# Shaping a minibinder against a bacterial thymidylate synthase/dCMP hydroxymethylase domain-containing protein

The surface covered by the binder consists of several helical segments and a glycine-containing loop on a bacterial thymidylate synthase/dCMP hydroxymethylase domain-containing protein. The helices present a mixture of hydrophobic, polar and charged side chains, while the loop exposes its backbone.

Target sequence: MYLQTTTISDAWYQILYNLESEAYRQDIERGSFEKENYRLQIPWLCLEIMHPLQDIIPIIPPGCSAPPPNTMEYVKEYFIDYLLGGKLPGKNEVYTYASRINIQLSKAIQILKDTPNTNQSSIIVGRPEDLDLRDPACLRAIDLKVHDGRLDIATFWRSWDIWAGLPTNLGGLALLMEYISEEIGFGVGVLRAASQGAHIYEYQLPFVRARIGQEESP

Starting sequence of the 66-residue minibinder: SYGPIDREVRSEMKKVAIRYKKTAEENPDDEEIKSQIRTNLEGFEQLFSDDPEIQELIEEVEKALQ

Predicted starting complex, target first:
């Protein structure tokens, strides 16, 4: 799936609209006690969002039965608490993105200030040791580039919950783009993302179908 | 002077540092949570090295972690 979209809200809708035609079924419980738990997974998602600070929050039309996946308050909380380090990991969490992003962020900003046309400003979220973790971070890398007087970013995701994760994750990254752009003295550019693991869980399919106008009658 | 987004981020990070201090004071024997606070503070020290108020709050958190 290759999409060039205007906003995060538009991107989310376009992914959902094309999901059932482009995804494959993946059974998700290895050695599980449940036999019919699955997700629909897109083999390859490549996304460009041309205006990432416009219409960040997914639109749920009046009368749609699907719950809204987020709010702007939640996206701001994600930006501050998970990307920049406001929240500490819970008992089942090994780390937050912040413990890997914020330590690299000051250097990445300085590299762009010193050499705006550089190809060397990359933030590496993933570590080799993550292969030993049960549930390593979905976001693996953020590449930062100034192009035509604007900051573009490209992000790579090993796994991605399209309904609950994607719009909030991209919203937080759009706010991070705004922050970095202000620091380096450029405008906000394109938000790019790619994944081999973007998916919808079986229990979310009624929400997807309701949102795209294909829900079954009760 | 800082731009409007940077001012908002710094305002929120001061609140975060206060929350870390309280968490450290309330959990003096939880070495795992204290280690996570130290890790996150390292990033704050570098990112906000030019902010005396944030640096003072970081020092207060470091004392609470002892």

The binder's first helix runs from target Tyr179 and Glu182, past Phe79, Ile80 and Leu84, to the loop spanning Gly85 to Pro89. Its second helix returns from that loop toward target Ile103, Leu105 and Ser106. All structures and binding outcomes here are computational predictions, and none has been measured in an assay. Each mutant is compared with the parent sequence, meaning the best design at that point.

## I5K+Q36I

Assessed for binding to the target, the I5K+Q36I mutant is predicted to bind far less strongly than the parent sequence. In the parent, binder Ile5 rests against target Glu178, Tyr179 and Glu182, while binder Gln36 meets target Pro89 and hydrogen-bonds to the Val94 backbone. The mutant cannot be placed reliably on the target. Lysine brings charge to a hydrophobic position and isoleucine cannot form a side-chain hydrogen bond, so either substitution could be responsible. Neither is kept.

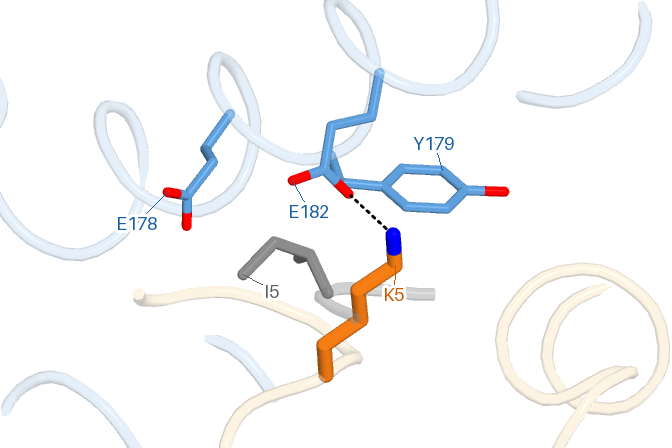
I5K beside target Glu178, Tyr179 and Glu182, with the old side chain in gray, the new one in orange and target residues in blue. Throughout, dashed lines are the polar contacts of just the one model drawn; some don't hold up in repeat predictions, and the text doesn't count them.

## E8W

In the computational screen, E8W is predicted to strengthen binding. Binder Glu8 only grazes target Lys76, whereas tryptophan lies against Lys76, Phe79 and Ile80. The broad indole ring plausibly covers nonpolar surface that a carboxylate suits poorly, outweighing a lost contact between binder Ile33 and target Leu88. E8W enters the parent sequence.

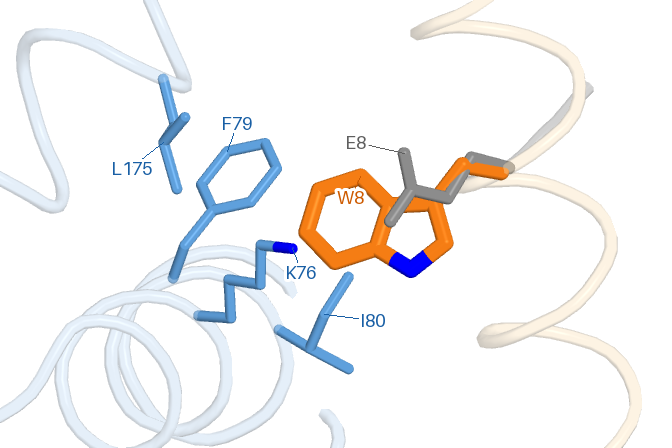
E8W with target Lys76, Phe79, Ile80 and Leu175.

## I5M

According to the prediction, I5M makes the binder better at holding the target. Methionine keeps the contacts with target Glu178 and Tyr179 and the backbone hydrogen bond to Glu182, but trades packing against Glu182 for Phe79 and Leu175. Its longer, unbranched side chain appears to reach hydrophobic surface that isoleucine misses. I5M is carried forward alongside E8W.

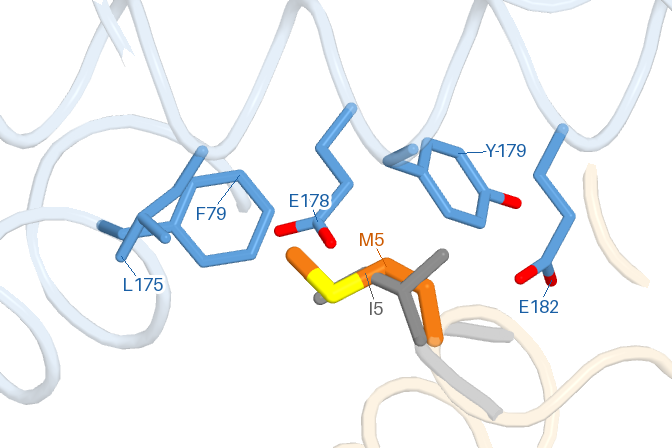
I5M with target Phe79, Leu175, Glu178, Tyr179 and Glu182.

## M5L+F44L

The predicted outcome of M5L+F44L is a less stable complex. Binder Leu5 retains target Glu178 and Tyr179 but loses Phe79, Leu175 and the hydrogen bond to Glu182. Binder Phe44 lies against target Leu84 and Gly85, whereas Leu44 merely brushes Leu84 and Asn102. Both positions lose packing, so their effects cannot be separated. Despite a new hydrogen bond from binder Gln46 to target Ser106, the pair is discarded.

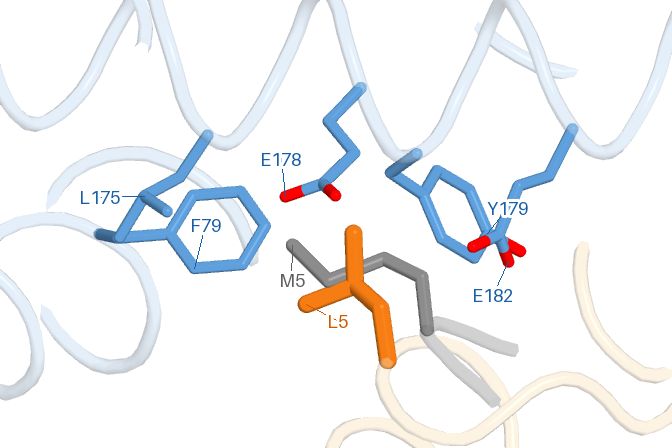
M5L with target Phe79, Leu175, Glu178, Tyr179 and Glu182.

## Q36Y

Introduced into the binder, Q36Y gives a predicted affinity that is essentially conserved. Binder Gln36 contacts target Pro89; tyrosine adds Lys87, Leu88, Thr96 and Ser99, with hydrogen bonds to Thr96 and the Lys87 backbone. Elsewhere, binder Thr23 meets target Leu88, and binder Asn40 bonds to target Asn102. The contacts do not explain why this broader interface brings no benefit, and the parent keeps Gln36.

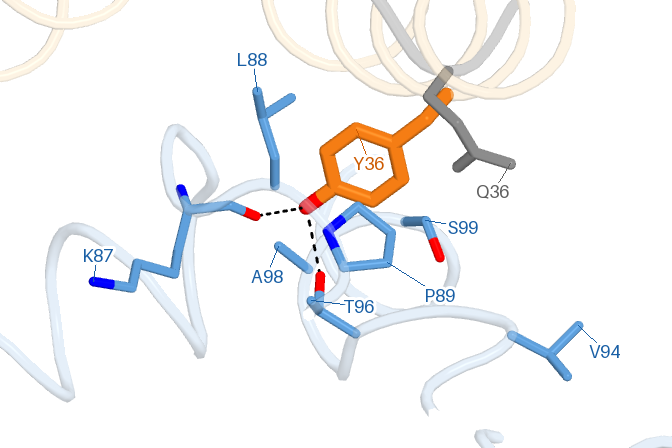
Q36Y with target Lys87, Leu88, Pro89, Thr96 and Ser99.

## N40F+F44K

In short, N40F+F44K is expected to improve binding. Binder Asn40 only skims the target loop and neighbouring helix, while Phe40 settles against target Gly85. Binder Lys44 replaces aromatic packing at target Leu84 and Gly85 with hydrogen bonds to the Leu84 backbone and Asn102.

Binder Tyr20 also gains bonds to the backbone of target Gly86 and Lys87, and binder Met5 gains packing against target Glu182, although the salt bridge from binder Arg19 to target Asp81 disappears. Exchanging the aromatic and polar positions may match this surface better, but neither substitution can be credited alone. Both join the parent sequence.

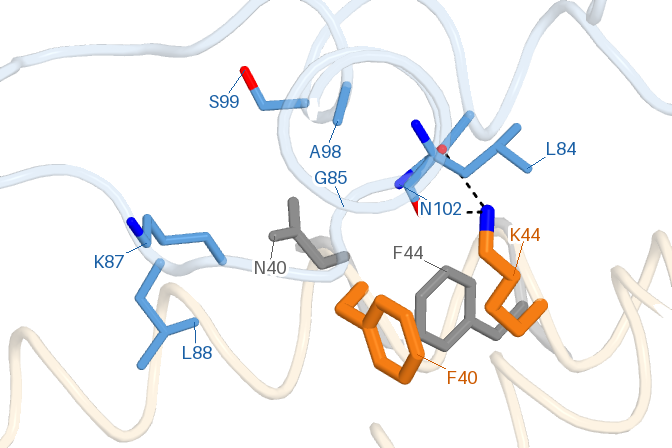
N40F+F44K with target Leu84, Gly85, Leu88, Ser99 and Asn102.

## Y20F+E32K

When its binding is modelled, the Y20F+E32K mutant holds the target about as strongly as the parent sequence. Binder Tyr20 hydrogen-bonds to the target backbone from Gly85 to Leu88. Phenylalanine gives up these bonds but lies against Gly86 and Leu88. Binder residue 32 has no lasting target contact in either form, and binder Thr39 gains a backbone hydrogen bond to target Asn102. The tyrosine hydroxyl may be dispensable, though compensation by E32K cannot be excluded. The pair is not adopted.

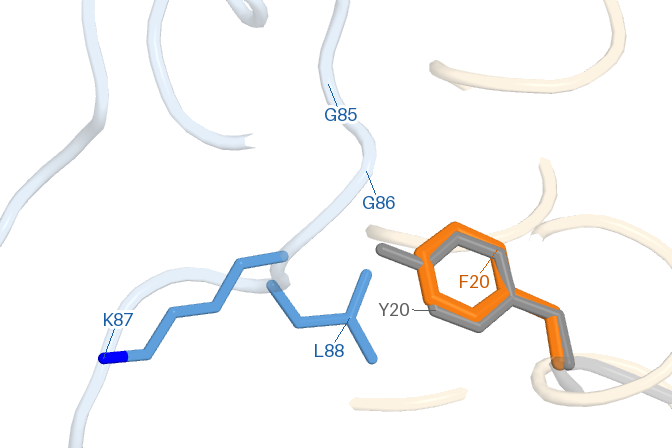
Y20F with target Gly85, Gly86, Lys87 and Leu88.

## G3N+E12D

The screen predicts that G3N+E12D greatly weakens binding. In the parent, binder Gly3 sits in a loop just within reach of target Glu182, and binder Glu12 leans on target Ile80. No dependable bound arrangement emerges for the mutant. Asparagine may restrict the loop, or the shorter, less helix-favoring aspartate may fall short of Ile80. The parent stays unchanged.

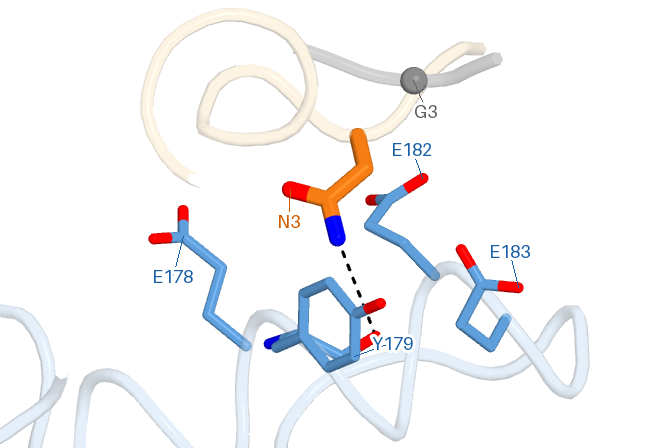
G3N with target Glu178, Tyr179, Glu182 and Glu183.

## E32V

By the prediction, E32V leaves the binder worse at holding the target. Neither glutamate nor valine makes a persistent target contact here, so the contacts offer no explanation. One possibility is that the β-branched valine suits the second helix less well. Binder Glu32 is retained.

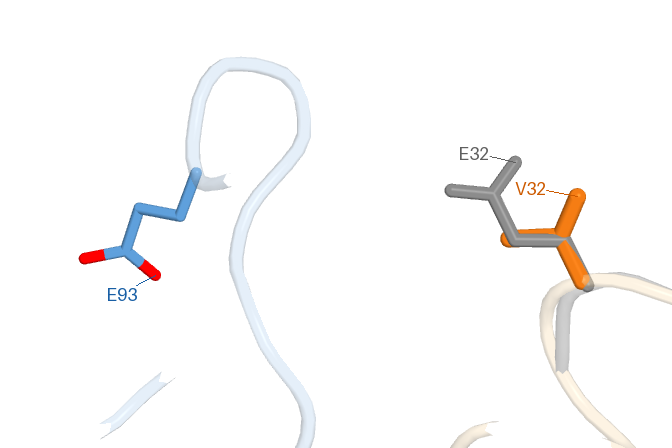
E32V with target Glu93.

## F40Y

The computed effect of F40Y is to destabilize the complex. Tyrosine keeps the contact with target Gly85, adds Leu88, Pro89, Ala98 and Ser99, and hydrogen-bonds to Thr96. However, binder Met5 loses packing against target Glu182, binder Met13 loses target Ile80, and binder Tyr20 loses its bond to target Gly86. Accommodating the hydroxyl may shift the binder at the expense of its first helix. Phe40 stays.

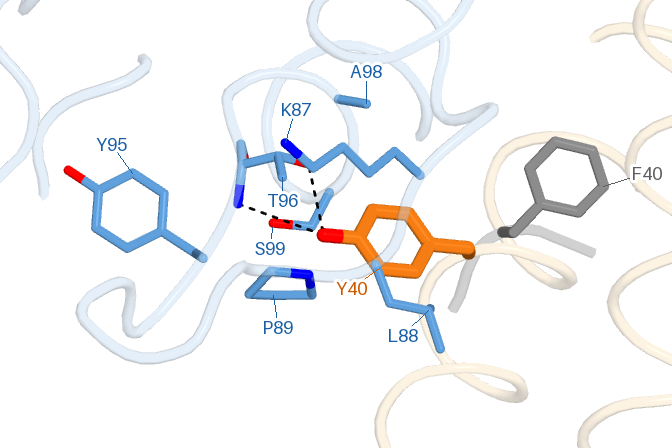
F40Y with target Leu88, Pro89, Thr96, Ala98 and Ser99.

## K44T

With K44T in the binder, the modelled affinity is roughly conserved. Threonine loses lysine's hydrogen bond to the target Leu84 backbone, but keeps a bond to Asn102 and adds a backbone bond to the same residue. Binder Gln46 switches to a backbone bond with target Ser106, and binder Met5 loses packing against target Glu182. A short polar residue that still engages Asn102 seems adequate, but the parent keeps Lys44.

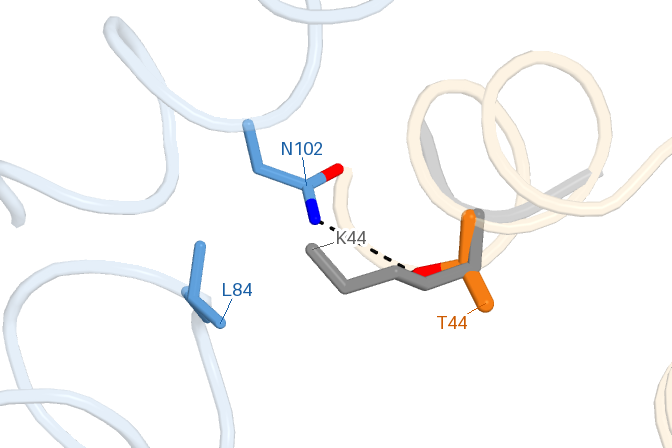
K44T with target Leu84 and Asn102.

## M5N

Put briefly, M5N is predicted to give much worse binding. Asparagine contacts and hydrogen-bonds to target Glu182 but abandons Phe79, Leu175, Glu178 and Tyr179. Neighbouring binder Asp6 loses its contacts too, while binder Ser1 bonds to target Glu182 and binder Tyr2 moves against target Lys76 and Leu175. This rearrangement suggests that a short polar side chain cannot anchor the helix on the hydrophobic patch. Met5 is retained.

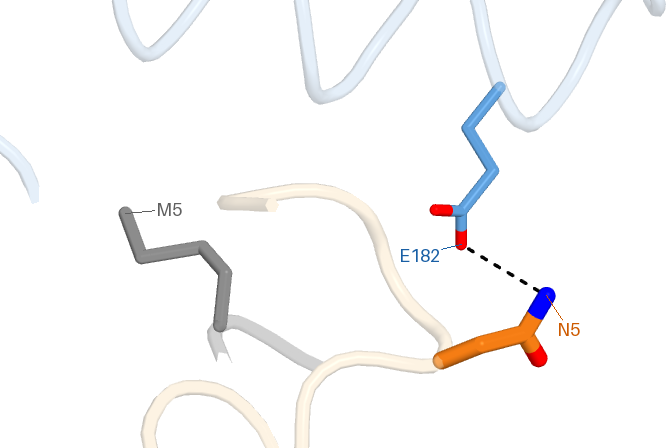
M5N with target Glu182, the old binder superimposed on the new pose.

## G3F

Evaluated against the target, the G3F mutant is computed to bind less strongly than the parent sequence. Glycine's marginal contact with target Glu182 disappears, and the phenyl ring finds no stable partner. Binder Asp6 loses target Tyr179, and binder Val9 loses target Leu84, suggesting that bulk or reduced flexibility in the binder loop disturbs the following helix. Gly3 remains.

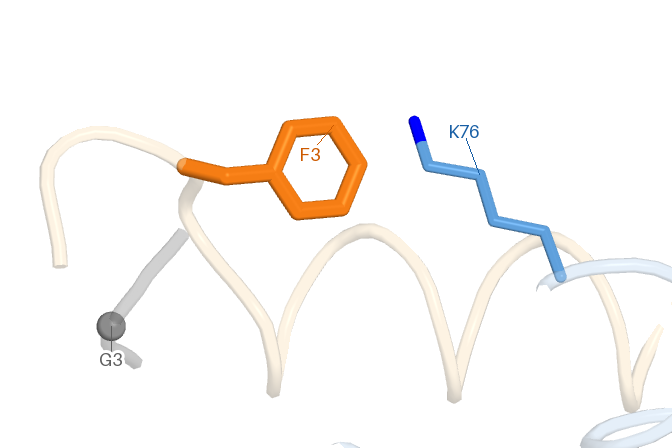
G3F with target Lys76, the old binder superimposed on the new pose.

## Q46T

In the screen, Q46T is predicted to leave binding about unchanged. Threonine replaces glutamine's hydrogen bond to target Ser106 with simple packing, and binder Leu47 loses contact with target Tyr179. The hydrogen bond therefore seems to offer little net advantage. The substitution is not carried forward.

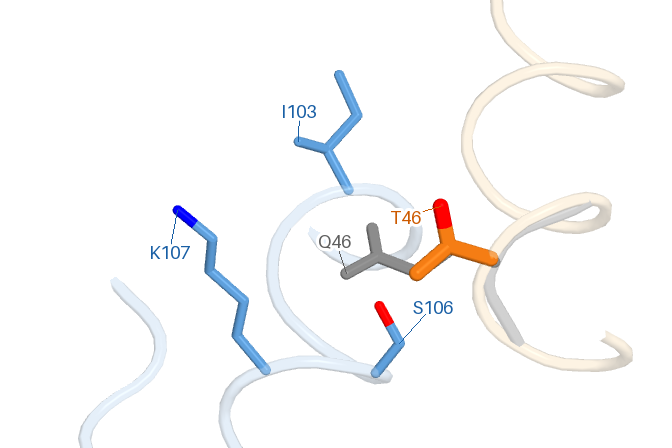
Q46T with target Ile103, Ser106 and Lys107.

## Y20W

According to the model, Y20W loosens the binder's hold on the target. Tryptophan lies against target Gly85 and Gly86 and keeps the backbone hydrogen bond to Gly85, but loses tyrosine's other loop bonds and its contact with Leu88. Binder Thr39 also leaves target Ser99. Since the Phe20-containing mutant tolerates losing the hydrogen bonds, the likelier cause is the ring's bulk or its departure from Leu88. Tyr20 is kept.

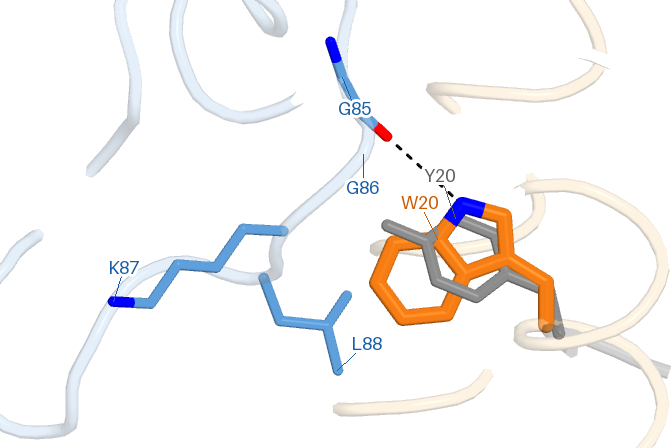
Y20W with target Gly85, Gly86, Lys87 and Leu88.

## P4A+F48V

The modelled outcome of P4A+F48V is a strongly destabilized complex. Binder residue 4 grazes target Glu182 as either proline or alanine, and binder Val48 loses phenylalanine's faint contact with target Tyr179. Binder Asp6 also approaches the like-charged target Glu182. These modest changes hardly explain so large an effect; proline may set the start of the first helix, or Phe48 may support the binder's fold. Neither substitution is kept.

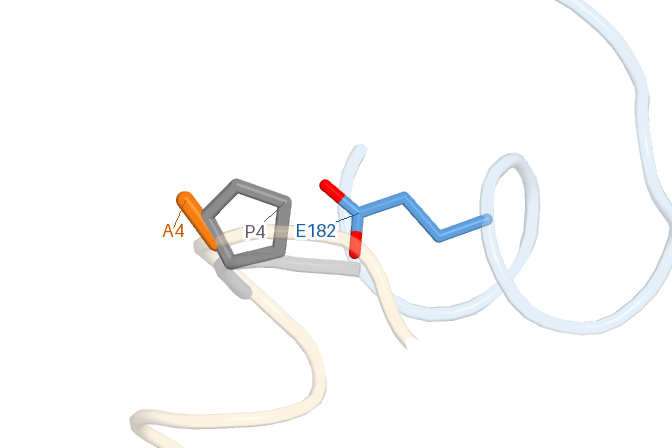
P4A with target Glu182.

## I5M+E8W+N40F+F44K

The best design overall carries I5M+E8W+N40F+F44K. It is predicted to bind far better than the starting sequence, and its interface is modelled with confidence.

Final sequence: SYGPMDRWVRSEMKKVAIRYKKTAEENPDDEEIKSQIRTFLEGKEQLFSDDPEIQELIEEVEKALQ

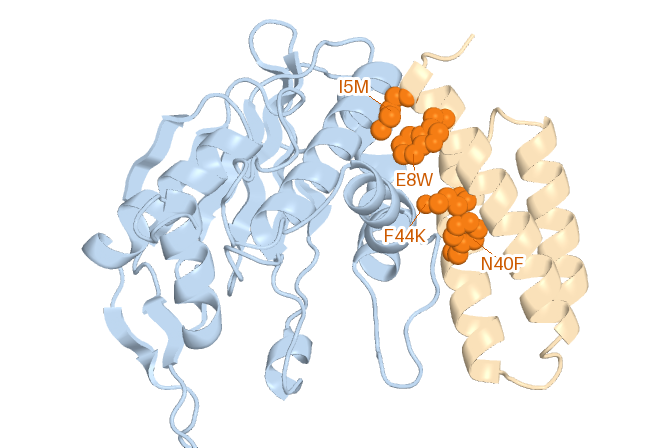
The whole final complex, with the target in pale blue, the binder in pale orange and the side chains of I5M+E8W+N40F+F44K as orange spheres.

## What the target asks of a binder

The predictions favor hydrophobic coverage of target Phe79, Ile80, Leu84, Leu175 and Tyr179. On the binder, this means a long, flexible nonpolar side chain at position 5 and a large aromatic at position 8, accompanied by Val9 and Met13. At the target loop, they favor tyrosine, or possibly phenylalanine, at binder position 20, lying against target Leu88. On the second helix, they favor Phe40 paired with a polar residue at position 44, lysine or threonine, that hydrogen-bonds to target Asn102. Binder positions 36 and 46 tolerate the alternatives tried.

The predictions disfavor a short polar residue at binder position 5, larger side chains at 20 and 40, bulk at Gly3 and valine at 32. Changes to binder Pro4, Glu12 and Phe48 warrant caution, although each is tested only within a pair. Added contacts alone do not ensure better predicted binding, so each substitution is best judged together with what it displaces elsewhere in the interface.